Side-chain substitutions in a minibinder designed against calcyphosin

The target was calcyphosin from therian mammals, with the sequence: MDAVDTTMEKLRAQCLSRGASGIQGVARFFRRLDQDGSRSLDVRELQRGLAELGLVLDTAEMEGVCRRWDRDGSGTLDLEEFLRALRPPMSQAREAVVTAAFAKLDRSGDGVVTVDDLRGVYSGRTHPKVRSGEWTEEQVLRHFLDNFDSSEKDGQVTLAEFQDYYSGVSASMDTDEEFVAMMTSAWRL

The starting design was a 63-residue minibinder: PDPPAMFLMENLIPAYLDGKISKEQARRIFSRYLDKKGLGNQKEFYMKLLSRRMPEYKAIKNQ

Predicted complex (target, then binder):
């Protein structure tokens, strides 16, 4: 195991210990930081982002991370590859069922799941707040999608965001069988 | 929104209702989820929520 792998394990452990923020929250923050949509971060952006989240790396660790995912030698790292490496590892079986669930929801095949896509698979009617009249079914679906979303805006969820959420969930489950069963029931696979 | 409640209702309860996981499995998974989220100090509250919601949702599904 090299020094960068050790650094990524350190970051992952810190992310997982953050409670409600977790891996999903860190990914959401860094995607928001990529304001120009370049899908890359320079060292300063990475350093600033980590500091704001209370994640601790020294200078050598920071440089190693940036170098590992600097695809073009520009001094910037590929954001999605970095976030993928940060995720808790999932077995091939768990990865496959997550991808299958997303594919079922993404009926248009454009890589984005919306409230309309979710409504076709999942009903909010039995939610306690819907039964009490506090929320509409659409509000339940929108709030559910917000758990995956990058903090905006329009209730659209990418495969990467879906994977960020479920990799965190997967870390709480000991067996592939339990995870696969949960996903199969939740998404009627 | 309350993320632990959403996870319980949207992910764990459906698996329980389908007979894919037992009540004890759901409790273990949720307990560990709460620990990893740093919500161990709220575990009593959330485990009570799980215990109440499982029979409520089962009754609704059977109607």
């Amino acid at each position: 195991m090299d020094a960068v792998d050790t650094t990524m394990e350190k970051l992952r452990a810190q992310c997982l210990s953050r409670g409600a923020s977790g891996i999903q929250g860190v990914a959401r923050f860094f995607r928001r930081l990529d304001q120009d949509g370049s899908r890359s971060l320079d060292v300063r952006e990475l350093q600033r982002g980590l500091a704001e989240l209370g994640l601790v790396l020294d200078t050598a660790e920071m440089e190693g991370v940036c170098r590992r995912w600097d695809r073009d030698g520009s001094g910037t790292l590929d954001l999605e590859e970095f976030l993928r490496a940060l995720r808790p590892p999932m077995s091939q079986a768990r990865e496959a069922v997550v991808t299958a669930a997303f594919a079922k929801l993404d009926r248009s095949g454009d890589g984005v799941v919306t409230v309309d896509d979710l409504r076709g698979v999942y009903s909010g009617r039995t939610h306690p707040k819907v039964r009490s009249g506090e929320w509409t079914e659409e509000q339940v679906l929108r709030h559910f999608l917000d758990n995956f979303d990058s903090s905006e805006k329009d209730g659209q969820v990418t495969l990467a965001e879906f994977q960020d959420y479920y990799s965190g969930v997967s870390a709480s489950m000991d067996t592939d069988e339990e995870f696969v069963a949960m996903m199969t029931s939740a998404w009627r696979l | 929104p309350d993320p632990p409640a959403m996870f319980l209702m949207e992910n764990l309860i459906p698996a329980y209702l389908d007979g894919k996981i037992s009540k004890e499995q759901a409790r273990r998974i949720f307990s560990r989820y709460l620990d990893k989220k740093g919500l161990g100090n709220q575990k009593e509250f959330y485990m009570k929520l799980l215990s109440r919601r499982m029979p409520e949702y089962k009754a609704i599904k059977n109607q």

All structures and effects on binding described here, however reasonable, were computed rather than measured.

The first trial combined p.Lys20Thr and p.Arg28Lys. In a binder loop, Lys20 had grazed target Ala181 and Ser185, while Arg28 in helix 2 had formed a salt bridge with target Glu178. Predicted binding was greatly reduced, and the variant could not be placed reliably. Lysine retained the charge, so arginine's geometry or the long side chain at position 20 may have mattered.

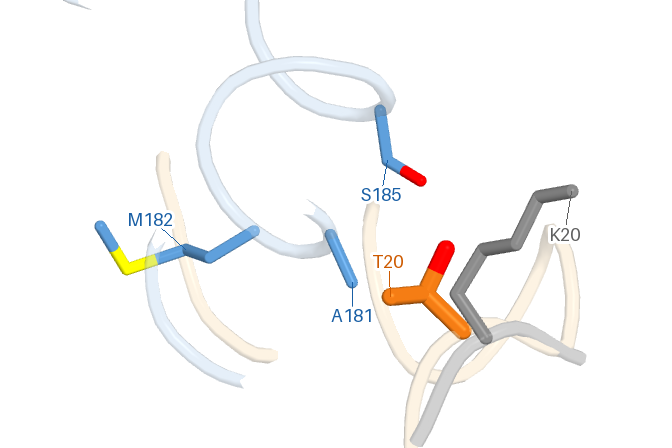
The p.Lys20Thr mutation, overlaid on the earlier pose near target Ala181, Met182 and Ser185, with the old side chain gray, the new one orange and target residues blue. Each close-up shows one of several predicted models, with close polar atoms joined by dashes; the text follows the consensus of the predictions, so the two can differ.

The second trial introduced p.Arg53Tyr and p.Tyr57Arg into helix 3 of the starting design, where both original residues had rested against target Pro128. The exchange was disfavored by the calculation. No dependable complex emerged, leaving the cause unclear.

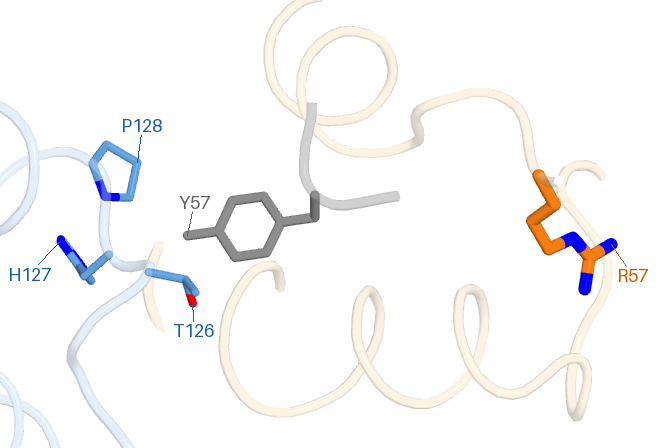
The p.Tyr57Arg mutation, overlaid on the earlier pose beside target Thr126, His127 and Pro128.

In the third trial, p.Pro4Gly replaced a helix 1 proline without lasting target contact, and p.Tyr33Gln replaced a helix 2 tyrosine that had brushed target Ser172. The pair was predicted to strengthen binding greatly, and this variant became the current lead. Gln33 hydrogen-bonded to Ser172, and Gly4 lightly touched target Asn147 and Tyr165. Binder Phe7 shifted from target Val169 and Met182 to the aromatic Phe144, Phe148 and Tyr165. Removing the rigid proline may have let helix 1 settle differently, although neither mutation was tested alone.

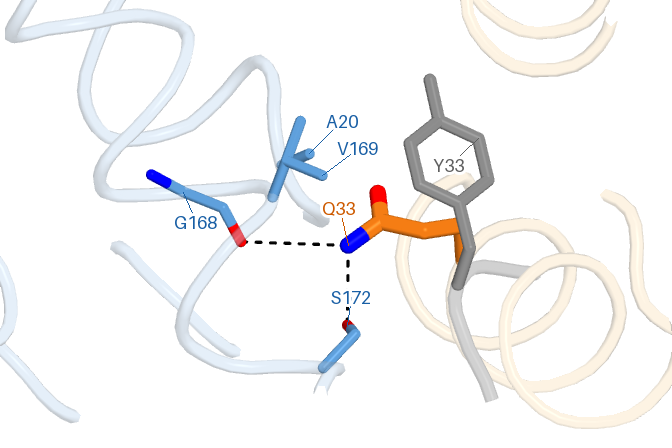
The p.Tyr33Gln mutation with target Ala20, Gly168, Val169 and Ser172.

The fourth trial added p.Asn11Asp and p.Ala26Ser to the current lead. Asn11 in helix 1 had hydrogen-bonded to target Tyr166 and packed against it, Met182 and Ala186; Ala26 in helix 2 had no stable target partner. The result was computed to be highly unfavorable. Asp11 kept the hydrogen bond but lost the packing against Tyr166 and Ala186, perhaps because a carboxylate is costly to bury among largely nonpolar groups.

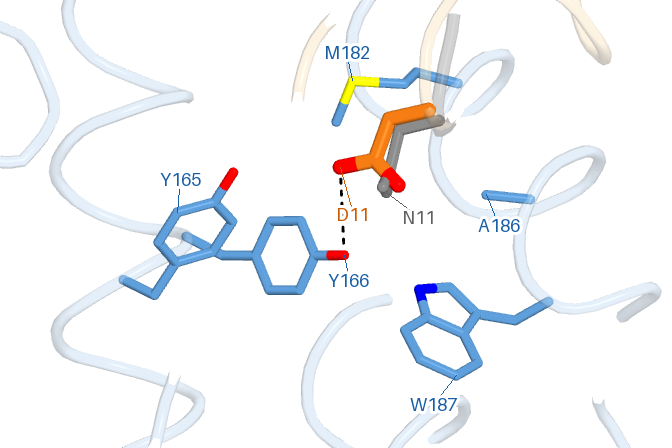
The p.Asn11Asp mutation among target Tyr166, Met182 and Ala186.

The fifth trial paired p.Phe7Trp with p.Arg28His. Phe7 had nestled against target Phe144, Asn147, Phe148 and Tyr165, and Arg28 had formed salt bridges with target Asp174 and Glu178. These mutations were predicted to diminish binding sharply, and the binder's position became uncertain. Tryptophan may have been too bulky for the aromatic pocket, while the shorter, mostly neutral histidine would replace arginine poorly.

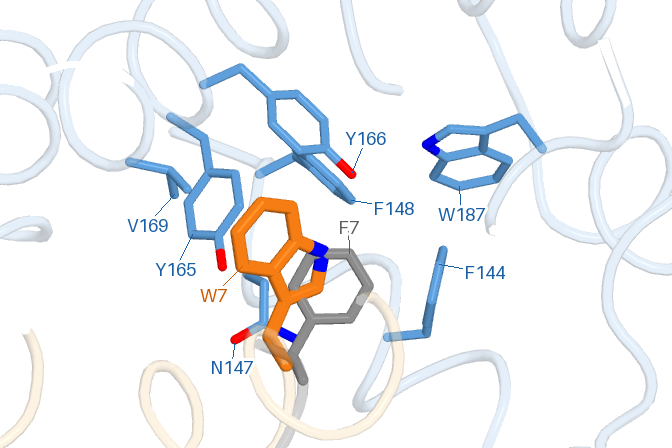
The p.Phe7Trp mutation, overlaid on the earlier pose among target Phe144, Phe148, Tyr165 and Trp187.

The sixth trial tested p.Pro14Ala in helix 1 and p.Ile21Leu in the following loop. Pro14 had lain against target Ser185 and Ala186, whereas Ile21 had only skimmed target Glu178 and Ala181. Predicted binding improved, and both mutations were carried forward. Ala14 retained the Ser185 contact and Leu21 packed against Glu178; binder Phe7 also reached target His143, and binder Asp18 gained packing against Ser185. A more regular helix without proline, a better-fitting leucine, or both could account for the gain.

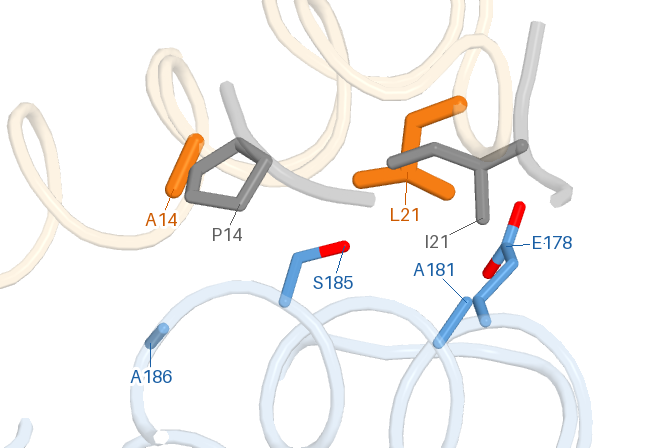
The p.Pro14Ala and p.Ile21Leu mutations with target Glu178, Ala181, Ser185 and Ala186.

In the seventh trial, helix 2 received p.Lys36Leu and p.Lys37Asn. Lys36 had hydrogen-bonded to the target backbone at Arg18, Gly19 and Ala171, while Lys37 had touched Arg18 and Gly19 and bonded to target Ser21. Predicted binding was essentially unchanged, so the current lead was retained. Leu36 lay against target Ser172, and Asn37 made a main-chain hydrogen bond with target Ala20. These contacts may have offset those lost, and neither positive charge appeared essential.

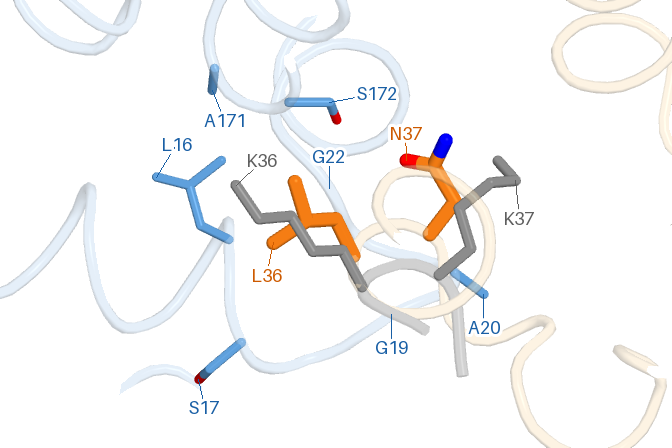
The p.Lys36Leu and p.Lys37Asn mutations near target Gly19, Ala20, Ala171 and Ser172.

The eighth trial combined p.Glu10Asp and p.Tyr57Asn. Glu10 in helix 1 had made glancing contact with target His127 and His143, and Tyr57 had leaned on target Pro128 and Lys129. The calculation showed no clear preference, and the pair was not adopted. Asp10 gained a salt bridge to Lys129 and a hydrogen bond to His143, whereas Asn57 lost steady contact with the target. The effects may have cancelled, or both positions may have contributed little.

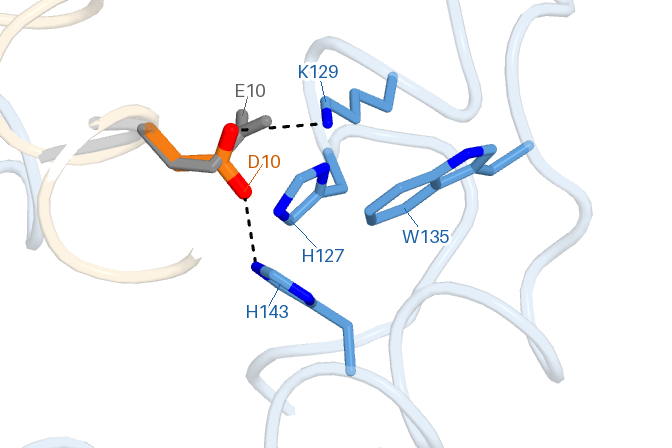
The p.Glu10Asp mutation with target His127, Lys129, Trp135 and His143.

The ninth trial placed arginines in helix 1 through p.Leu12Arg and p.Asp18Arg. Leu12 had contacted target Met182, and Asp18 had hydrogen-bonded to target Ser185. The variant was strongly disfavored by the calculation and yielded no trustworthy binding arrangement. A charge beside the hydrophobic methionine and the loss of an acceptor for the serine hydroxyl were both plausible causes.

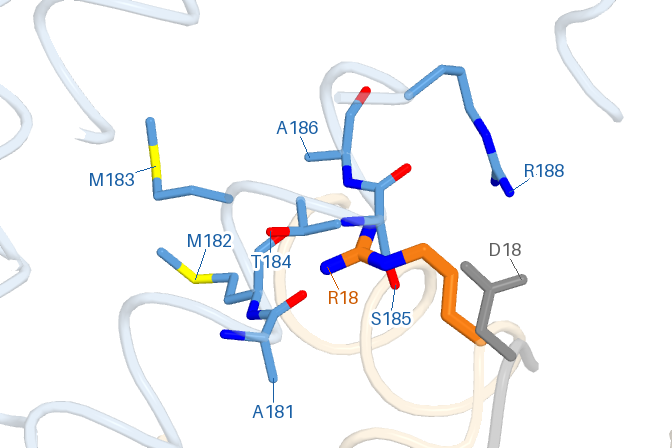
The p.Asp18Arg mutation, overlaid on the earlier pose near target Ala181, Thr184, Ser185 and Arg188.

The tenth trial comprised p.Leu12Ile and p.Lys20Trp, at positions that had packed against target Met182 and Ala181, respectively. Together they were predicted to weaken binding substantially. Trp20 still met Ala181, but Ile12 scarcely reached Met182, and binder Leu8 lost its contact with target Val169. Isoleucine branches closer to the backbone than leucine and may have fitted this surface less well, though the bulky tryptophan could also have contributed.

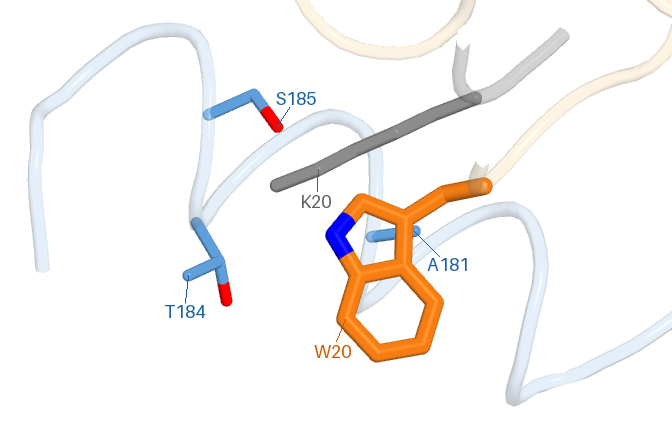
The p.Lys20Trp mutation beside target Ala181, Thr184 and Ser185.

The eleventh trial introduced p.Gly4Asn and p.Leu21Arg. The Gly4 backbone had hydrogen-bonded to target Tyr165, and Leu21 had rested on target Glu178. Predicted binding was much reduced, with no reliable placement of the binder. Any attraction between arginine and Glu178 may have been outweighed by lost leucine packing or by crowding at position 4.

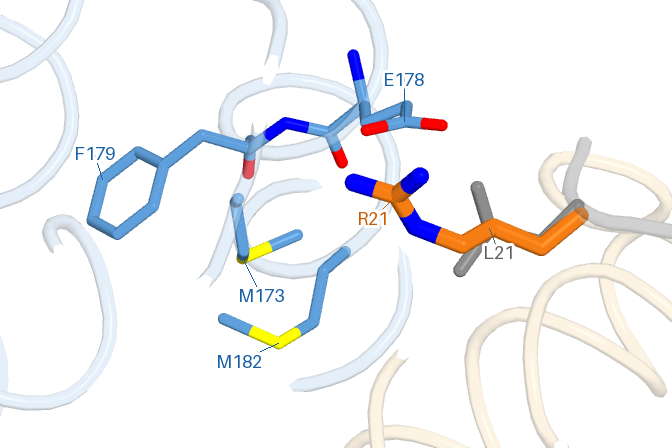
The p.Leu21Arg mutation, overlaid on the earlier pose near target Met173, Glu178, Phe179 and Met182.

In the twelfth trial, p.Gly4Tyr accompanied p.Phe7Ser. Alongside the Gly4 bond to target Tyr165, Phe7 had occupied a pocket formed by target His143, Phe144, Asn147, Phe148, Tyr165 and Trp187. The combination was computed to be very unfavorable, and its bound structure remained unresolved. Serine would probably leave the pocket largely empty, while tyrosine at position 4 could obstruct the close approach of helix 1.

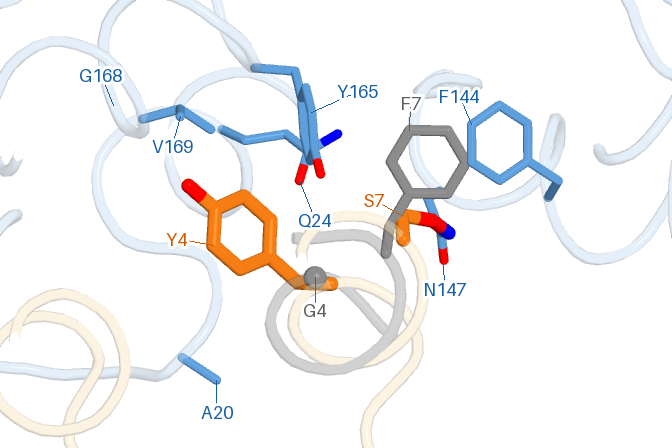
The p.Phe7Ser and p.Gly4Tyr mutations with target Phe144, Asn147, Tyr165 and Val169.

The thirteenth trial coupled p.Phe7Met, in the same pocket, with p.Arg32Ala in helix 2. Arg32 had formed a salt bridge with target Asp174, packed against target Ser172 and bonded to its backbone. The calculation heavily disfavored this variant. Met7 kept target Asn147, Phe148 and Tyr165 but lost His143, Phe144 and Trp187, and Ala32 made no persistent contact. Incomplete filling of the pocket and loss of the charge pair could each have been responsible.

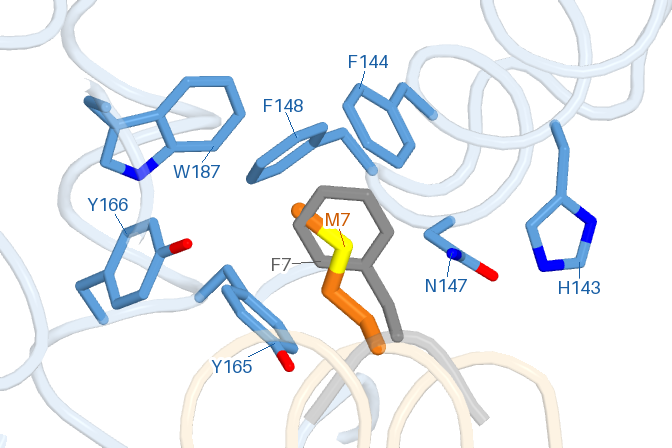
The p.Phe7Met mutation among target His143, Phe144, Phe148, Tyr165 and Trp187.

The fourteenth trial tested p.Asp2Ala and p.Leu8Gly. Asp2, in the amino-terminal loop, had just reached target Ser21; Leu8 in helix 1 had covered target Val169 and bonded through its backbone to target Tyr165. Predicted binding was markedly reduced. Gly8 preserved the backbone bond but not the Val169 contact, Ala2 had no steady partner, and binder Gln33 lost its bond to target Ser172. Glycine probably cost both hydrophobic packing and helix stability, although its effect was not isolated.

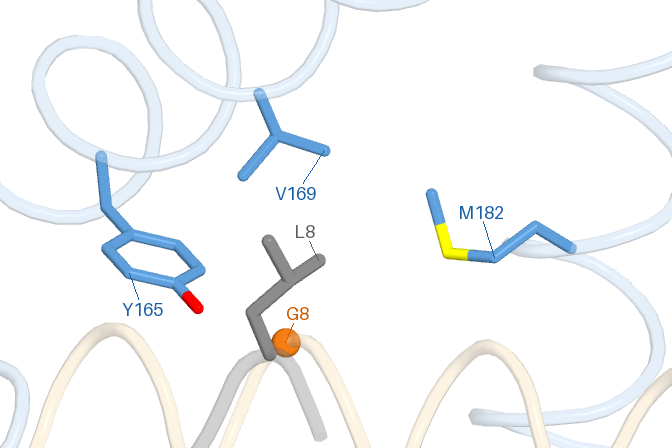
The p.Leu8Gly mutation with target Tyr165, Val169 and Met182.

The fifteenth trial combined p.Ala15Asn in helix 1 with p.Gly38Thr in the loop after helix 2. Ala15 had lightly touched target Ala181, Met182 and Ser185, as Gly38 had target Ser17. The mutations were predicted to weaken binding severely, and no convincing complex was obtained. Such faint contacts did not explain the loss, but position 15 may have lacked room, or the loop may have needed glycine's flexibility.

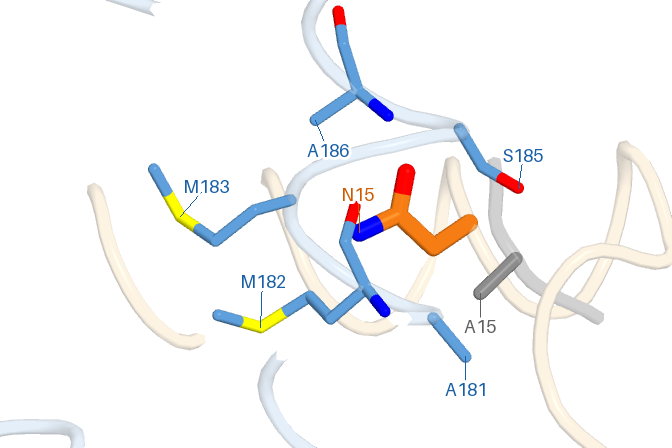
The p.Ala15Asn mutation, overlaid on the earlier pose near target Ala181, Met182 and Ser185.

The sixteenth trial introduced p.Gln33Phe and p.Lys37Arg. Gln33 had hydrogen-bonded to target Ser172, and Lys37 had engaged target Arg18, Gly19 and Ser21. Predicted binding stayed about the same, and the current lead was kept. Phe33 packed against target Val169, while Arg37 touched Ser21 and bonded to target Gln24. The Gln33 hydrogen bond thus seemed replaceable, possibly by hydrophobic contact.

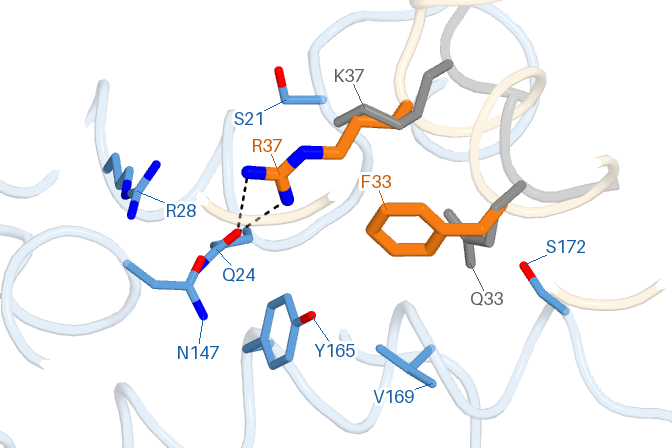
The p.Lys37Arg and p.Gln33Phe mutations with target Ser21, Gln24, Val169 and Ser172.

The best design overall came from the sixth trial and carried p.Pro4Gly, p.Pro14Ala, p.Ile21Leu and p.Tyr33Gln. Its predicted binding was greatly improved over that of the starting design, and its interface was modelled with confidence. Its sequence was: PDPGAMFLMENLIAAYLDGKLSKEQARRIFSRQLDKKGLGNQKEFYMKLLSRRMPEYKAIKNQ

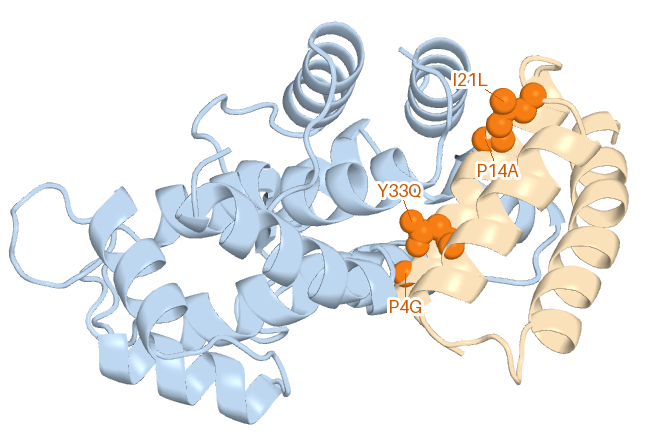
The final complex, with the target pale blue, the binder pale orange and side chains that differ from the start as orange spheres.

Taken together, the predictions favored a binder whose first helix fitted closely against the target's aromatic and hydrophobic surface, although the pairing of mutations made each positional preference an inference. On that helix they favored phenylalanine at position 7 for the pocket around target Phe144, Phe148 and Tyr165, leucines at 8 and 12 for target Val169 and Met182, a neutral asparagine at 11 for target Tyr166, and aspartate at 18 for target Ser185. Small residues were preferred at binder positions 4, 14 and 15. Beyond helix 1, the favored binder presented Arg28 and Arg32 to the target's acidic Asp174 and Glu178, and kept Lys20, Leu21 and Gly38 in its loops.

Binder positions 10, 33, 36, 37 and 57 accepted some alternatives with little predicted effect. The changes to avoid, as judged by the calculation, were resizing Phe7, adding charge at positions 11, 12 or 21, trimming or reshaping the helix 1 leucines, enlarging Gly4 or Ala15, and replacing the arginines that faced the acidic patch.